# Sequence variants of a nanobody directed at the core-binding domain of XerC 1

An aspartate projects from a helix in the core-binding domain of the tyrosine recombinase XerC 1 of Ralstonia nicotianae, placing a negative charge among glycine, alanine and phenylalanine neighbours. The surface around it is the site addressed here by a nanobody (VHH) of 123 residues.

Target sequence: APPHPQIGAYLDALKFERKLSQHTLASYARELAVLQQLGARFAAGIDLMRLQPHHIRRMMAQLHGGGLSGRSIARALSAWRGWYQWLA

Starting nanobody: DVQLVESGGGLVQPGGSLRLSCAASGFTFSDANMGWFRQAPGKEREFIGAIVSVNGRTFYAVSVKGRFTISRDNSKNTLYLQMNSLRPEDTAVYYCAASNQANISSEEAIDYWGQGTLVTVSS

Structure prediction before any mutation:
Amino acid sequence: APPHPQIGAYLDALKFERKLSQHTLASYARELAVLQQLGARFAAGIDLMRLQPHHIRRMMAQLHGGGLSGRSIARALSAWRGWYQWLA
Amino acid sequence: DVQLVESGGGLVQPGGSLRLSCAASGFTFSDANMGWFRQAPGKEREFIGAIVSVNGRTFYAVSVKGRFTISRDNSKNTLYLQMNSLRPEDTAVYYCAASNQANISSEEAIDYWGQGTLVTVSS
């Protein structure tokens, strides 16, 4: 599935406004793609830009239940938070 | 039908300023991410900068950062490019672009293009 248009805009802004490595940008893109996938499963019909804290908590629990380490979950949450802060 | 019509191009001396406009119609202007590209003779079209619909943030290619400013006026369905401190290498045809796609900086992801307006920077 194509990326959410505002996720794409964020990644472009990061590319042009910060001197992030291609590897770092790819990492952000992967974490935000996971957010999009989980949104489709657990918040269908709700715009990703409008998810509530309880949606995010459920998604983190899903990642933990699937075996993702606490460090990896923290990295995902950090990427997601960055996008939401940039949207504001 | 979608239309993007650039205006404001012309001849300007080095160090000068010029403001381009892009009048838009045929789509919901306030929902689109918009940007500017340019193409110098014999070169590929290059991304200059963009303005993001949801939050109004702008970002620019390194070659123009600090000299060019993008803005939009949703009440007039118009995108602007303010060009300051112009240099001969800024000579190009300037294109307005609109995208509903993720990758506004890639010309392959642009949904709509204007016809272009020529800017010549010369002594």
């Amino acid at each position: 599935a194509p990326p959410h248009p505002q996720i794409g805009a964020y990644l472009d802004a990061l590319k042009f406004e910060r001197k992030l490595s291609q590897h770092t940008l790819a990492s952000y893109a992967r974490e935000l793609a996971v957010l999009q996938q989980l949104g489709a499963r657990f918040a269908a019909g709700i715009d990703l830009m409008r998810l509530q804290p309880h949606h995010i908590r459920r998604m983190m629990a899903q990642l933990h239940g699937g075996g993702l380490s606490g460090r990896s979950i923290a990295r995902a949450l950090s990427a997601w938070r960055g996008w939401y802060q940039w949207l504001a | 039908d979608v239309q993007l019509v650039e205006s404001g191009g012309g001849l300007v001396q080095p160090g000068g300023s010029l403001r381009l406009s892009c009048a838009a119609s045929g789509f919901t202007f306030s929902d689109a991410n918009m940007g500017w590209f340019r193409q110098a003779p014999g070169k590929e079209r290059e991304f200059i900068g963009a303005i993001v619909s949801v939050n109004g943030r702008t970002f620019y290619a390194v070659s123009v950062k600090g000299r060019f400013t993008i803005s939009r006026d949703n009440s007039k369905n118009t995108l602007y490019l303010q060009m300051n401190s112009l240099r001969p290498e800024d000579t190009a045809v300037y294109y307005c672009a609109a995208s509903n796609q993720a990758n506004i900086s890639s010309e392959e992801a642009i949904d709509y293009w204007g016809q272009g307006t020529l800017v010549t920077v010369s002594s």

Residues are numbered sequentially along each chain, not by an antibody scheme, which makes the aspartate D12. In the starting model, the nanobody's CDR3 loop meets target D12 and reaches P3 near the N terminus. CDR2 lies along the target helix from Q6 to E17 and also contacts M49 and W86.

Each trial compares one mutation with the current lead, the best design up to that point. All structures and effects described here come from computation, and none from experimental measurement.

## 1. S105R

The CDR3 mutation S105R makes the modelled interaction much weaker. In the starting design, S105 hydrogen bonds to target D12 through both backbone and side chain while resting against target F16. With arginine, no reliable binding arrangement is found. Although arginine could in principle pair with an aspartate, it is probably too long for this space. The starting design remains the current lead.

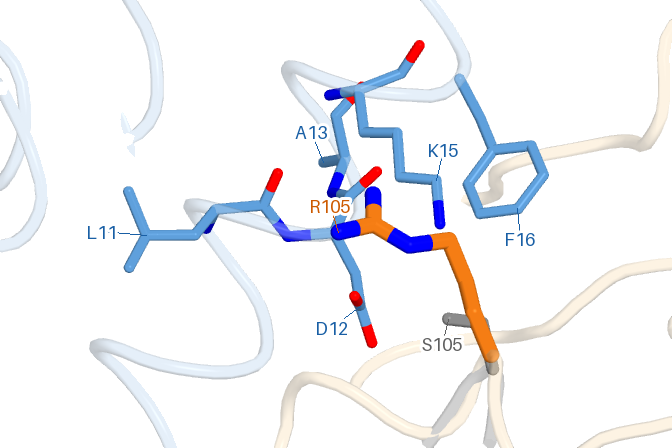
S105R laid onto the earlier design's pose near target D12, K15 and F16, with the old side chain in gray, the new one in orange and target residues in blue. In every panel, a dashed line is a polar contact in that particular model; the description keeps to bonds found in a majority of the models.

## 2. A109Y

A109Y, further along CDR3, is expected to help greatly, and the variant becomes the current lead. Neither alanine nor tyrosine holds a steady contact with the target in this comparison. The gain appears at binder N103, which now lies against target G8 and hydrogen bonds to the G8 backbone and to D12. The larger residue may therefore act indirectly, by supporting a loop shape that presents N103 to the helix.

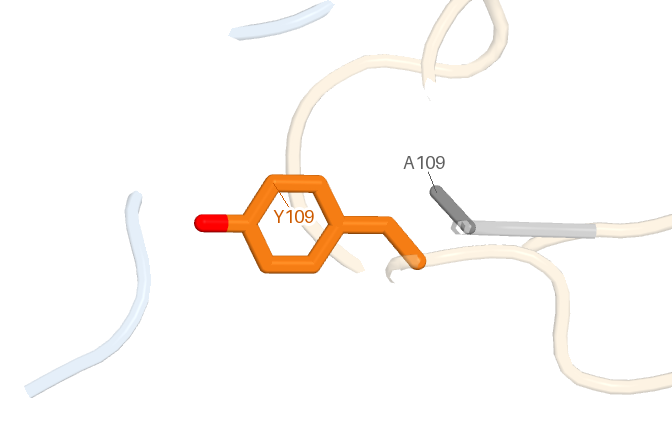
A109Y, with no target residue close enough to be drawn.

## 3. A32Y

With A32Y in CDR1, the modelled interaction gets stronger. Position 32 has no persistent target contact before or after the mutation, so the contacts do not explain the gain. The tyrosine is carried forward, making A32Y/A109Y the current lead.

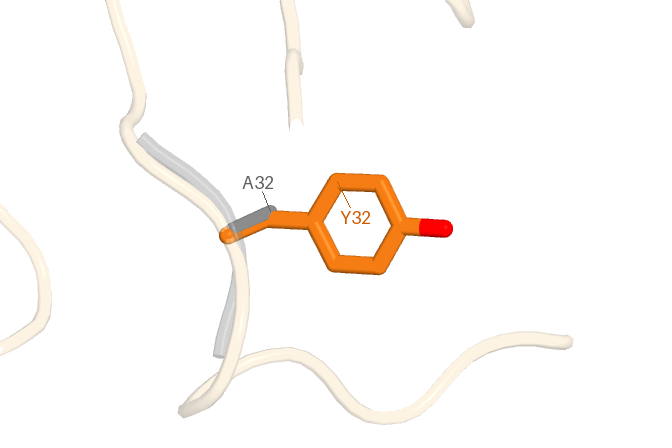
A32Y, where no target residue lies near enough to appear.

## 4. I104W

The CDR3 mutation I104W is expected to hurt severely and is not kept. I104 hydrogen bonds to target D12 through its backbone, which tryptophan could in principle also do, yet the variant cannot be placed on the target with confidence. A plausible reading is that the bulky indole prevents the loop from bringing its backbone up to the aspartate.

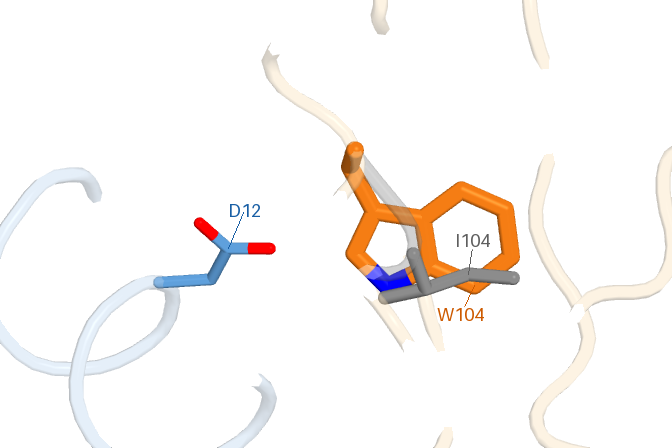
I104W beside target D12.

## 5. S105F

S105F leaves the modelled interaction far weaker than that of the current lead. An aromatic ring might seem a good partner for target F16, but it removes the hydroxyl that bonds to target D12 and needs much more room. As with arginine, the prediction yields no dependable complex, and serine stays.

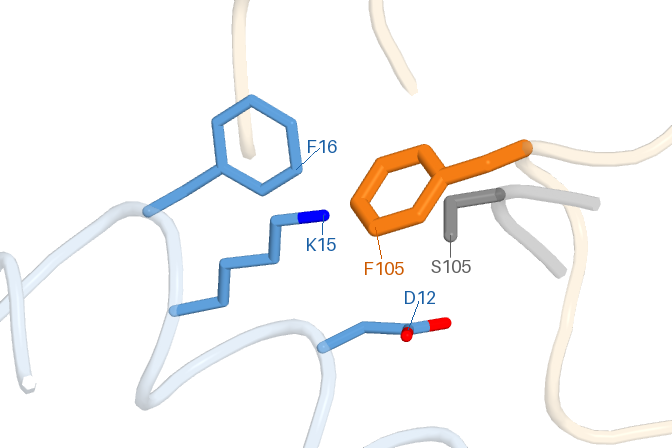
S105F with target D12, K15 and F16.

## 6. A102S

The modelled interaction is essentially unchanged by A102S in CDR3, so alanine is retained. In the current lead, A102 sits against target P3, and their backbones share a hydrogen bond. Serine only brushes target P2, P3, P5 and G8. The added hydroxyl finds no steady partner, and the looser contact with P3 appears to cost little.

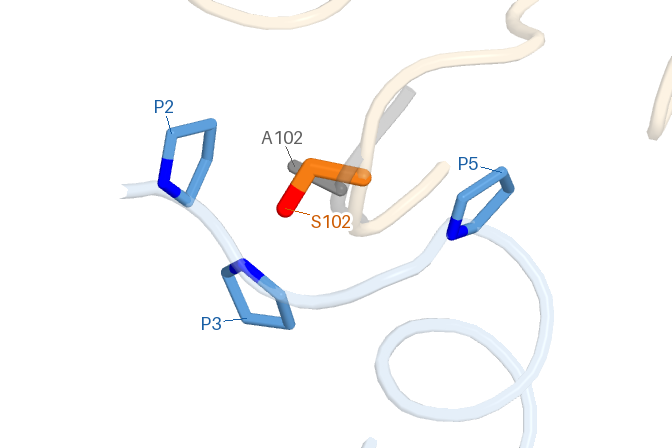
A102S near target P2, P3 and P5.

## 7. T58I

In CDR2, T58I is expected to hurt and is set aside. Threonine and isoleucine both make only marginal contact with target E17, but elsewhere binder N33 loses its hydrogen bond to the backbone of target P5. Exchanging a hydroxyl for a larger nonpolar group may shift the way the nanobody sits, although the local contacts show no cause.

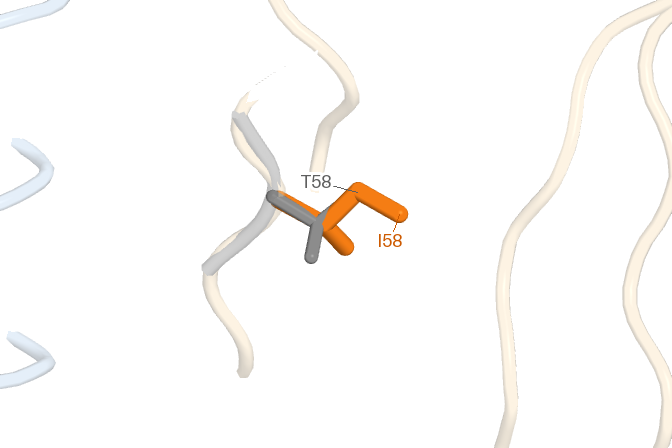
T58I, with no target residue within drawing distance.

## 8. Q101T

Q101T in CDR3 is expected neither to help nor to hurt, and the current lead stands. Glutamine grazes target P5, while threonine has similarly faint contact with P3, H4 and P5. The backbone hydrogen bond between binder A102 and target P3 disappears without evident penalty, which suggests some tolerance at this edge of the interface.

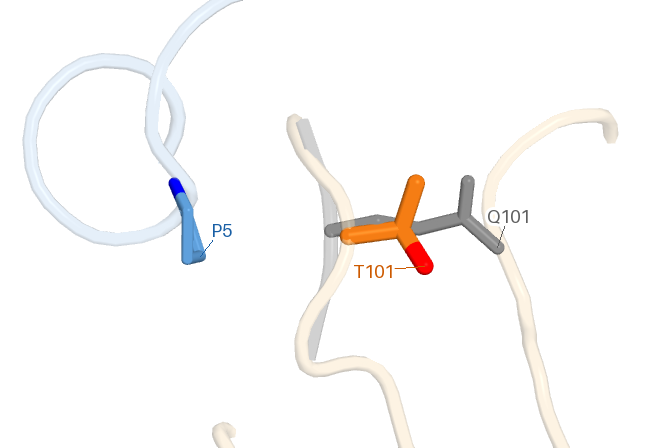
Q101T next to target P5.

## 9. N103I

The modelled interaction gets much weaker with N103I, and asparagine is kept. This CDR3 residue fits against target G8 and D12, hydrogen bonding to the backbone of the former and the side chain of the latter. Isoleucine retains only a glancing contact with D12, and the bonds from binder N33 to target P5 and from binder A102 to target P3 are also lost. Glycine leaves the helix backbone accessible, which probably suits an amide far better than a branched hydrocarbon.

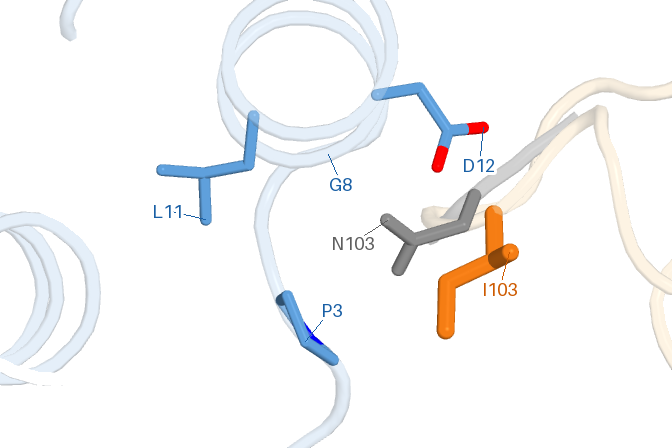
N103I among target P3, G8, L11 and D12.

## 10. F59L

F59L, in CDR2, weakens the modelled interaction and is not carried forward. The phenylalanine ring spans target D12, A13, F16 and E17. Leucine reaches all of these except A13, and binder N33 loses its hydrogen bonds to target P5 and Q6. The broad ring seems to fill the shallow space over the alanine in a way that the smaller leucine cannot.

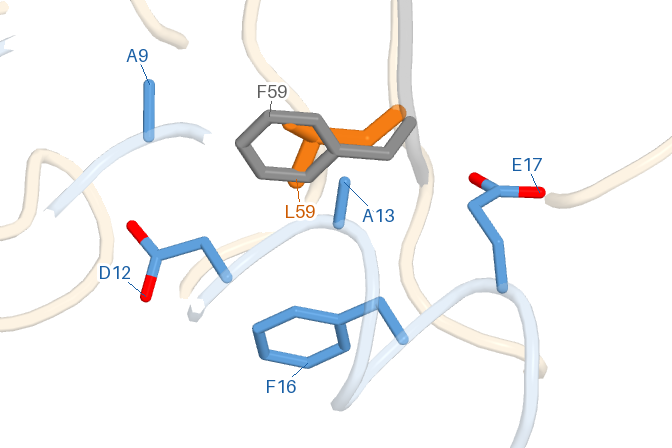
F59L alongside target A9, D12, A13, F16 and E17.

## 11. N55W

Another CDR2 mutation, N55W, is expected to hurt badly, leaving the current lead in place. N55 hydrogen bonds to the backbone of target W86, whereas the tryptophan variant has no well-defined position on the target. Any benefit from bringing aromatic rings together is presumably outweighed by the added bulk and the loss of the amide.

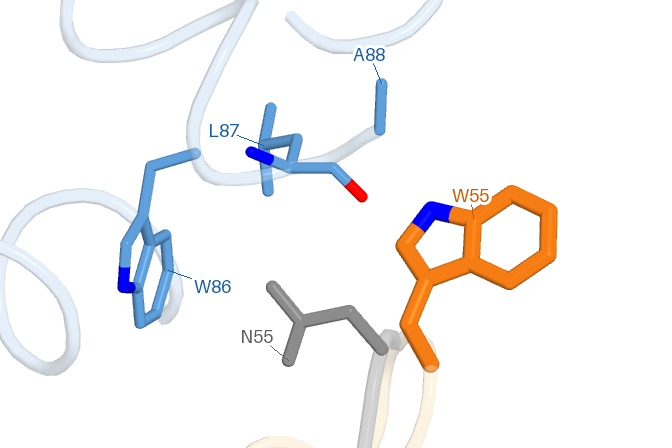
N55W near target W86, L87 and A88.

## 12. Y109F

Y109F makes no appreciable difference to the modelled interaction, and tyrosine is retained. In the current lead, which has acquired A32Y since this tyrosine was introduced, Y109 rests against target P2. Phenylalanine does the same. Aromatic faces pair well with proline rings, and the hydroxyl appears dispensable.

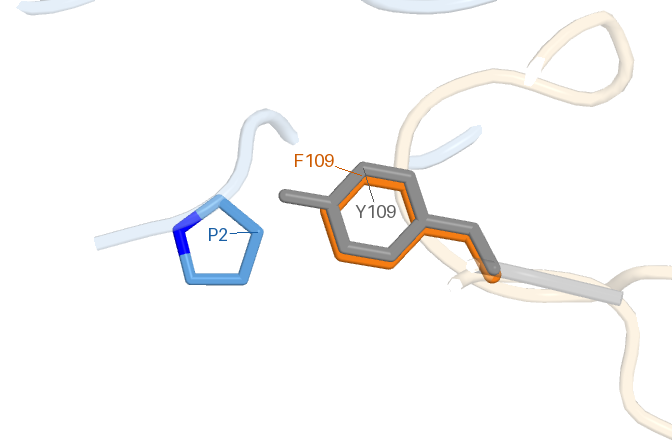
Y109F beside target P2.

## 13. S105P

With S105P, the modelled interaction becomes far weaker, and the mutation is dropped. Serine's bonds to target D12 and its contact with F16 give way to a complex that cannot be predicted reliably. Proline is compact, but it has neither a hydroxyl nor a backbone NH, and it restricts the loop's shape. Together with the arginine and phenylalanine variants, this suggests that the position needs a small residue able to donate hydrogen bonds.

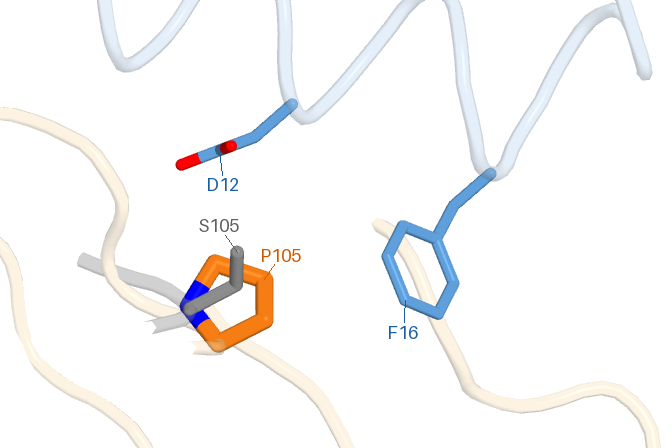
S105P with target D12 and F16.

## 14. A102G

A102G is expected to help, and the current lead becomes A32Y/A102G/A109Y. Glycine preserves the backbone hydrogen bond with target P3 while giving up alanine's packing against that residue. Since the position gains no contact, the benefit may come from greater backbone freedom or from a closer approach of CDR3 to the target's N terminus.

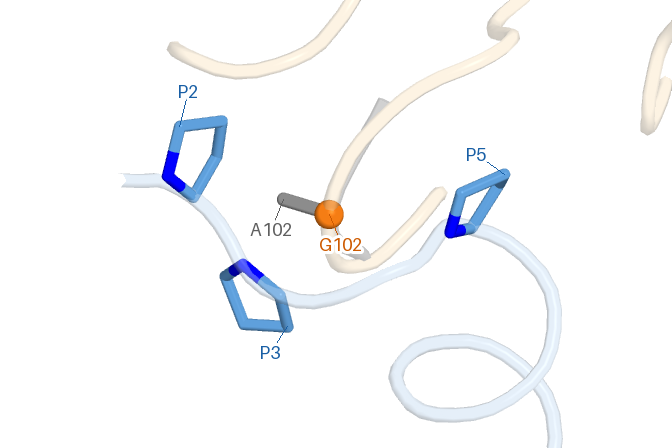
A102G near target P2, P3 and P5.

## 15. G102M

At the same position, G102M weakens the modelled interaction sharply, so glycine stays. Methionine lies against target P3, but the backbone hydrogen bond is gone. Binder N33 also loses its bond to target P5, and binder Y109 its contact with target P2. With glycine preferred, alanine and serine comparable, and methionine strongly disfavoured, the likely constraint is space: a long side chain may hold neighbouring residues away from the target.

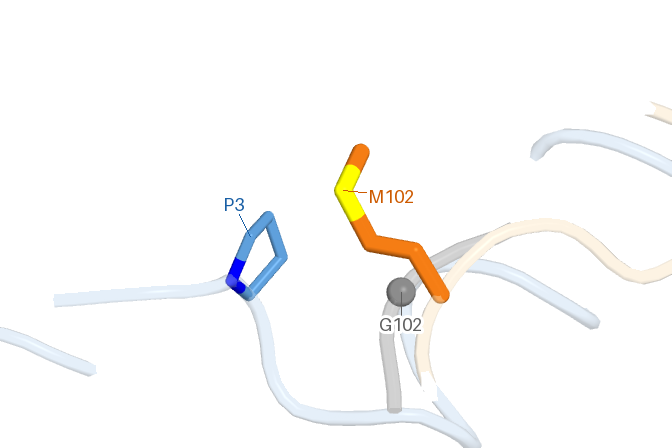
G102M next to target P3.

## 16. Y109F

In the design carrying G102, Y109F leaves the modelled interaction about as strong as before. Y109 now contacts both P2 and P3 of the target, and phenylalanine reproduces this packing. The result again points to the ring as the useful part of the residue. The current lead keeps its tyrosine.

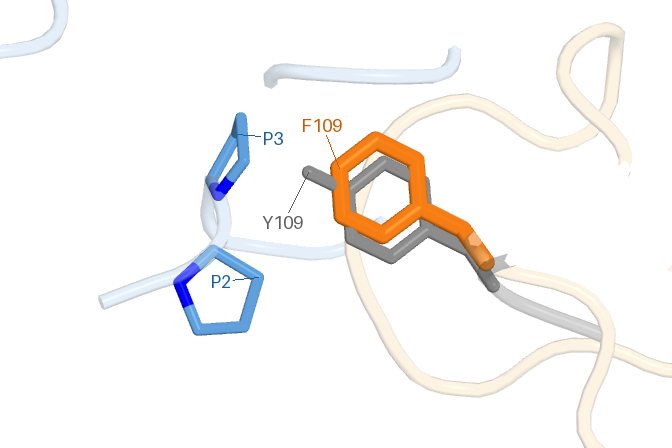
Y109F with target P2 and P3.

## 17. R57K

The CDR2 mutation R57K is expected to have little effect and is not adopted. Arginine lies against target W86 and hydrogen bonds to its backbone, while lysine keeps only the packing. A long, positively charged side chain beside the tryptophan may be sufficient, perhaps because binder N55 also bonds to that backbone.

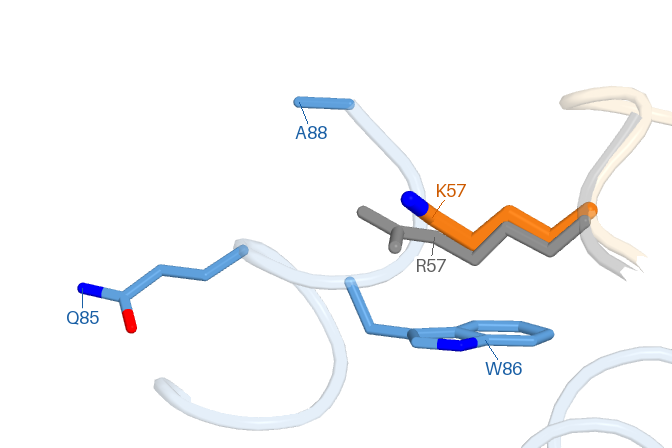
R57K near target Q85, W86 and A88.

## The resulting design and the preferences of the site

The best design of the series is A32Y/A102G/A109Y. Its modelled interaction is much stronger than that of the starting nanobody, and its interface is predicted with confidence.

Final nanobody: DVQLVESGGGLVQPGGSLRLSCAASGFTFSDYNMGWFRQAPGKEREFIGAIVSVNGRTFYAVSVKGRFTISRDNSKNTLYLQMNSLRPEDTAVYYCAASNQGNISSEEYIDYWGQGTLVTVSS

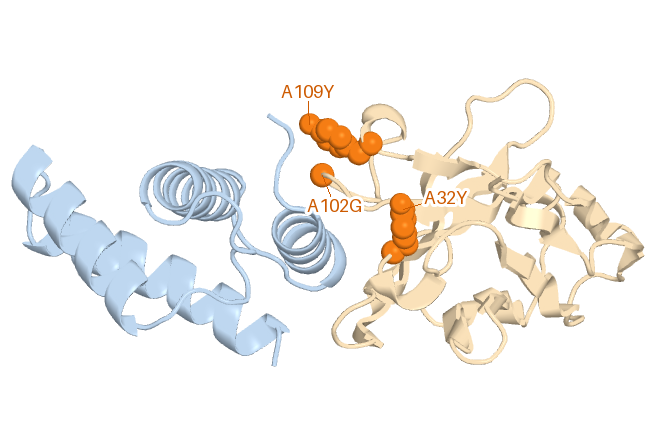
The whole final complex, with the target in pale blue, the nanobody in pale orange and the side chains that differ from the start as orange spheres.

Above all, the predictions favour compact hydrogen bond donors around target D12. The nanobody supplies them through the amide of N103, the backbone of I104, and the hydroxyl and backbone of S105. Every replacement tested in this stretch is expected to hurt greatly, including one that offers a complementary charge.

Along the rest of the site, the models favour broad packing edged by polar contacts. Phenylalanine is preferred to leucine at binder position 59, over target A13 and F16. Near target W86, asparagine is preferred to tryptophan at binder position 55, while arginine or lysine serves at 57. Binder F47, V52 and V54 add nonpolar contacts, N33 and S53 bond to target Q6, and the Y60 backbone bonds to target E17, although no trial varies these positions.

At the target's proline-rich N terminus, the predictions favour glycine at binder position 102 and an aromatic ring, tyrosine or phenylalanine, at 109. They also prefer tyrosine to alanine at 32 and threonine to isoleucine at 58, for reasons that direct contacts do not reveal. The changes they most strongly disfavour are added bulk at 55, 102 or 104 and the loss of the small polar side chains at 103 and 105.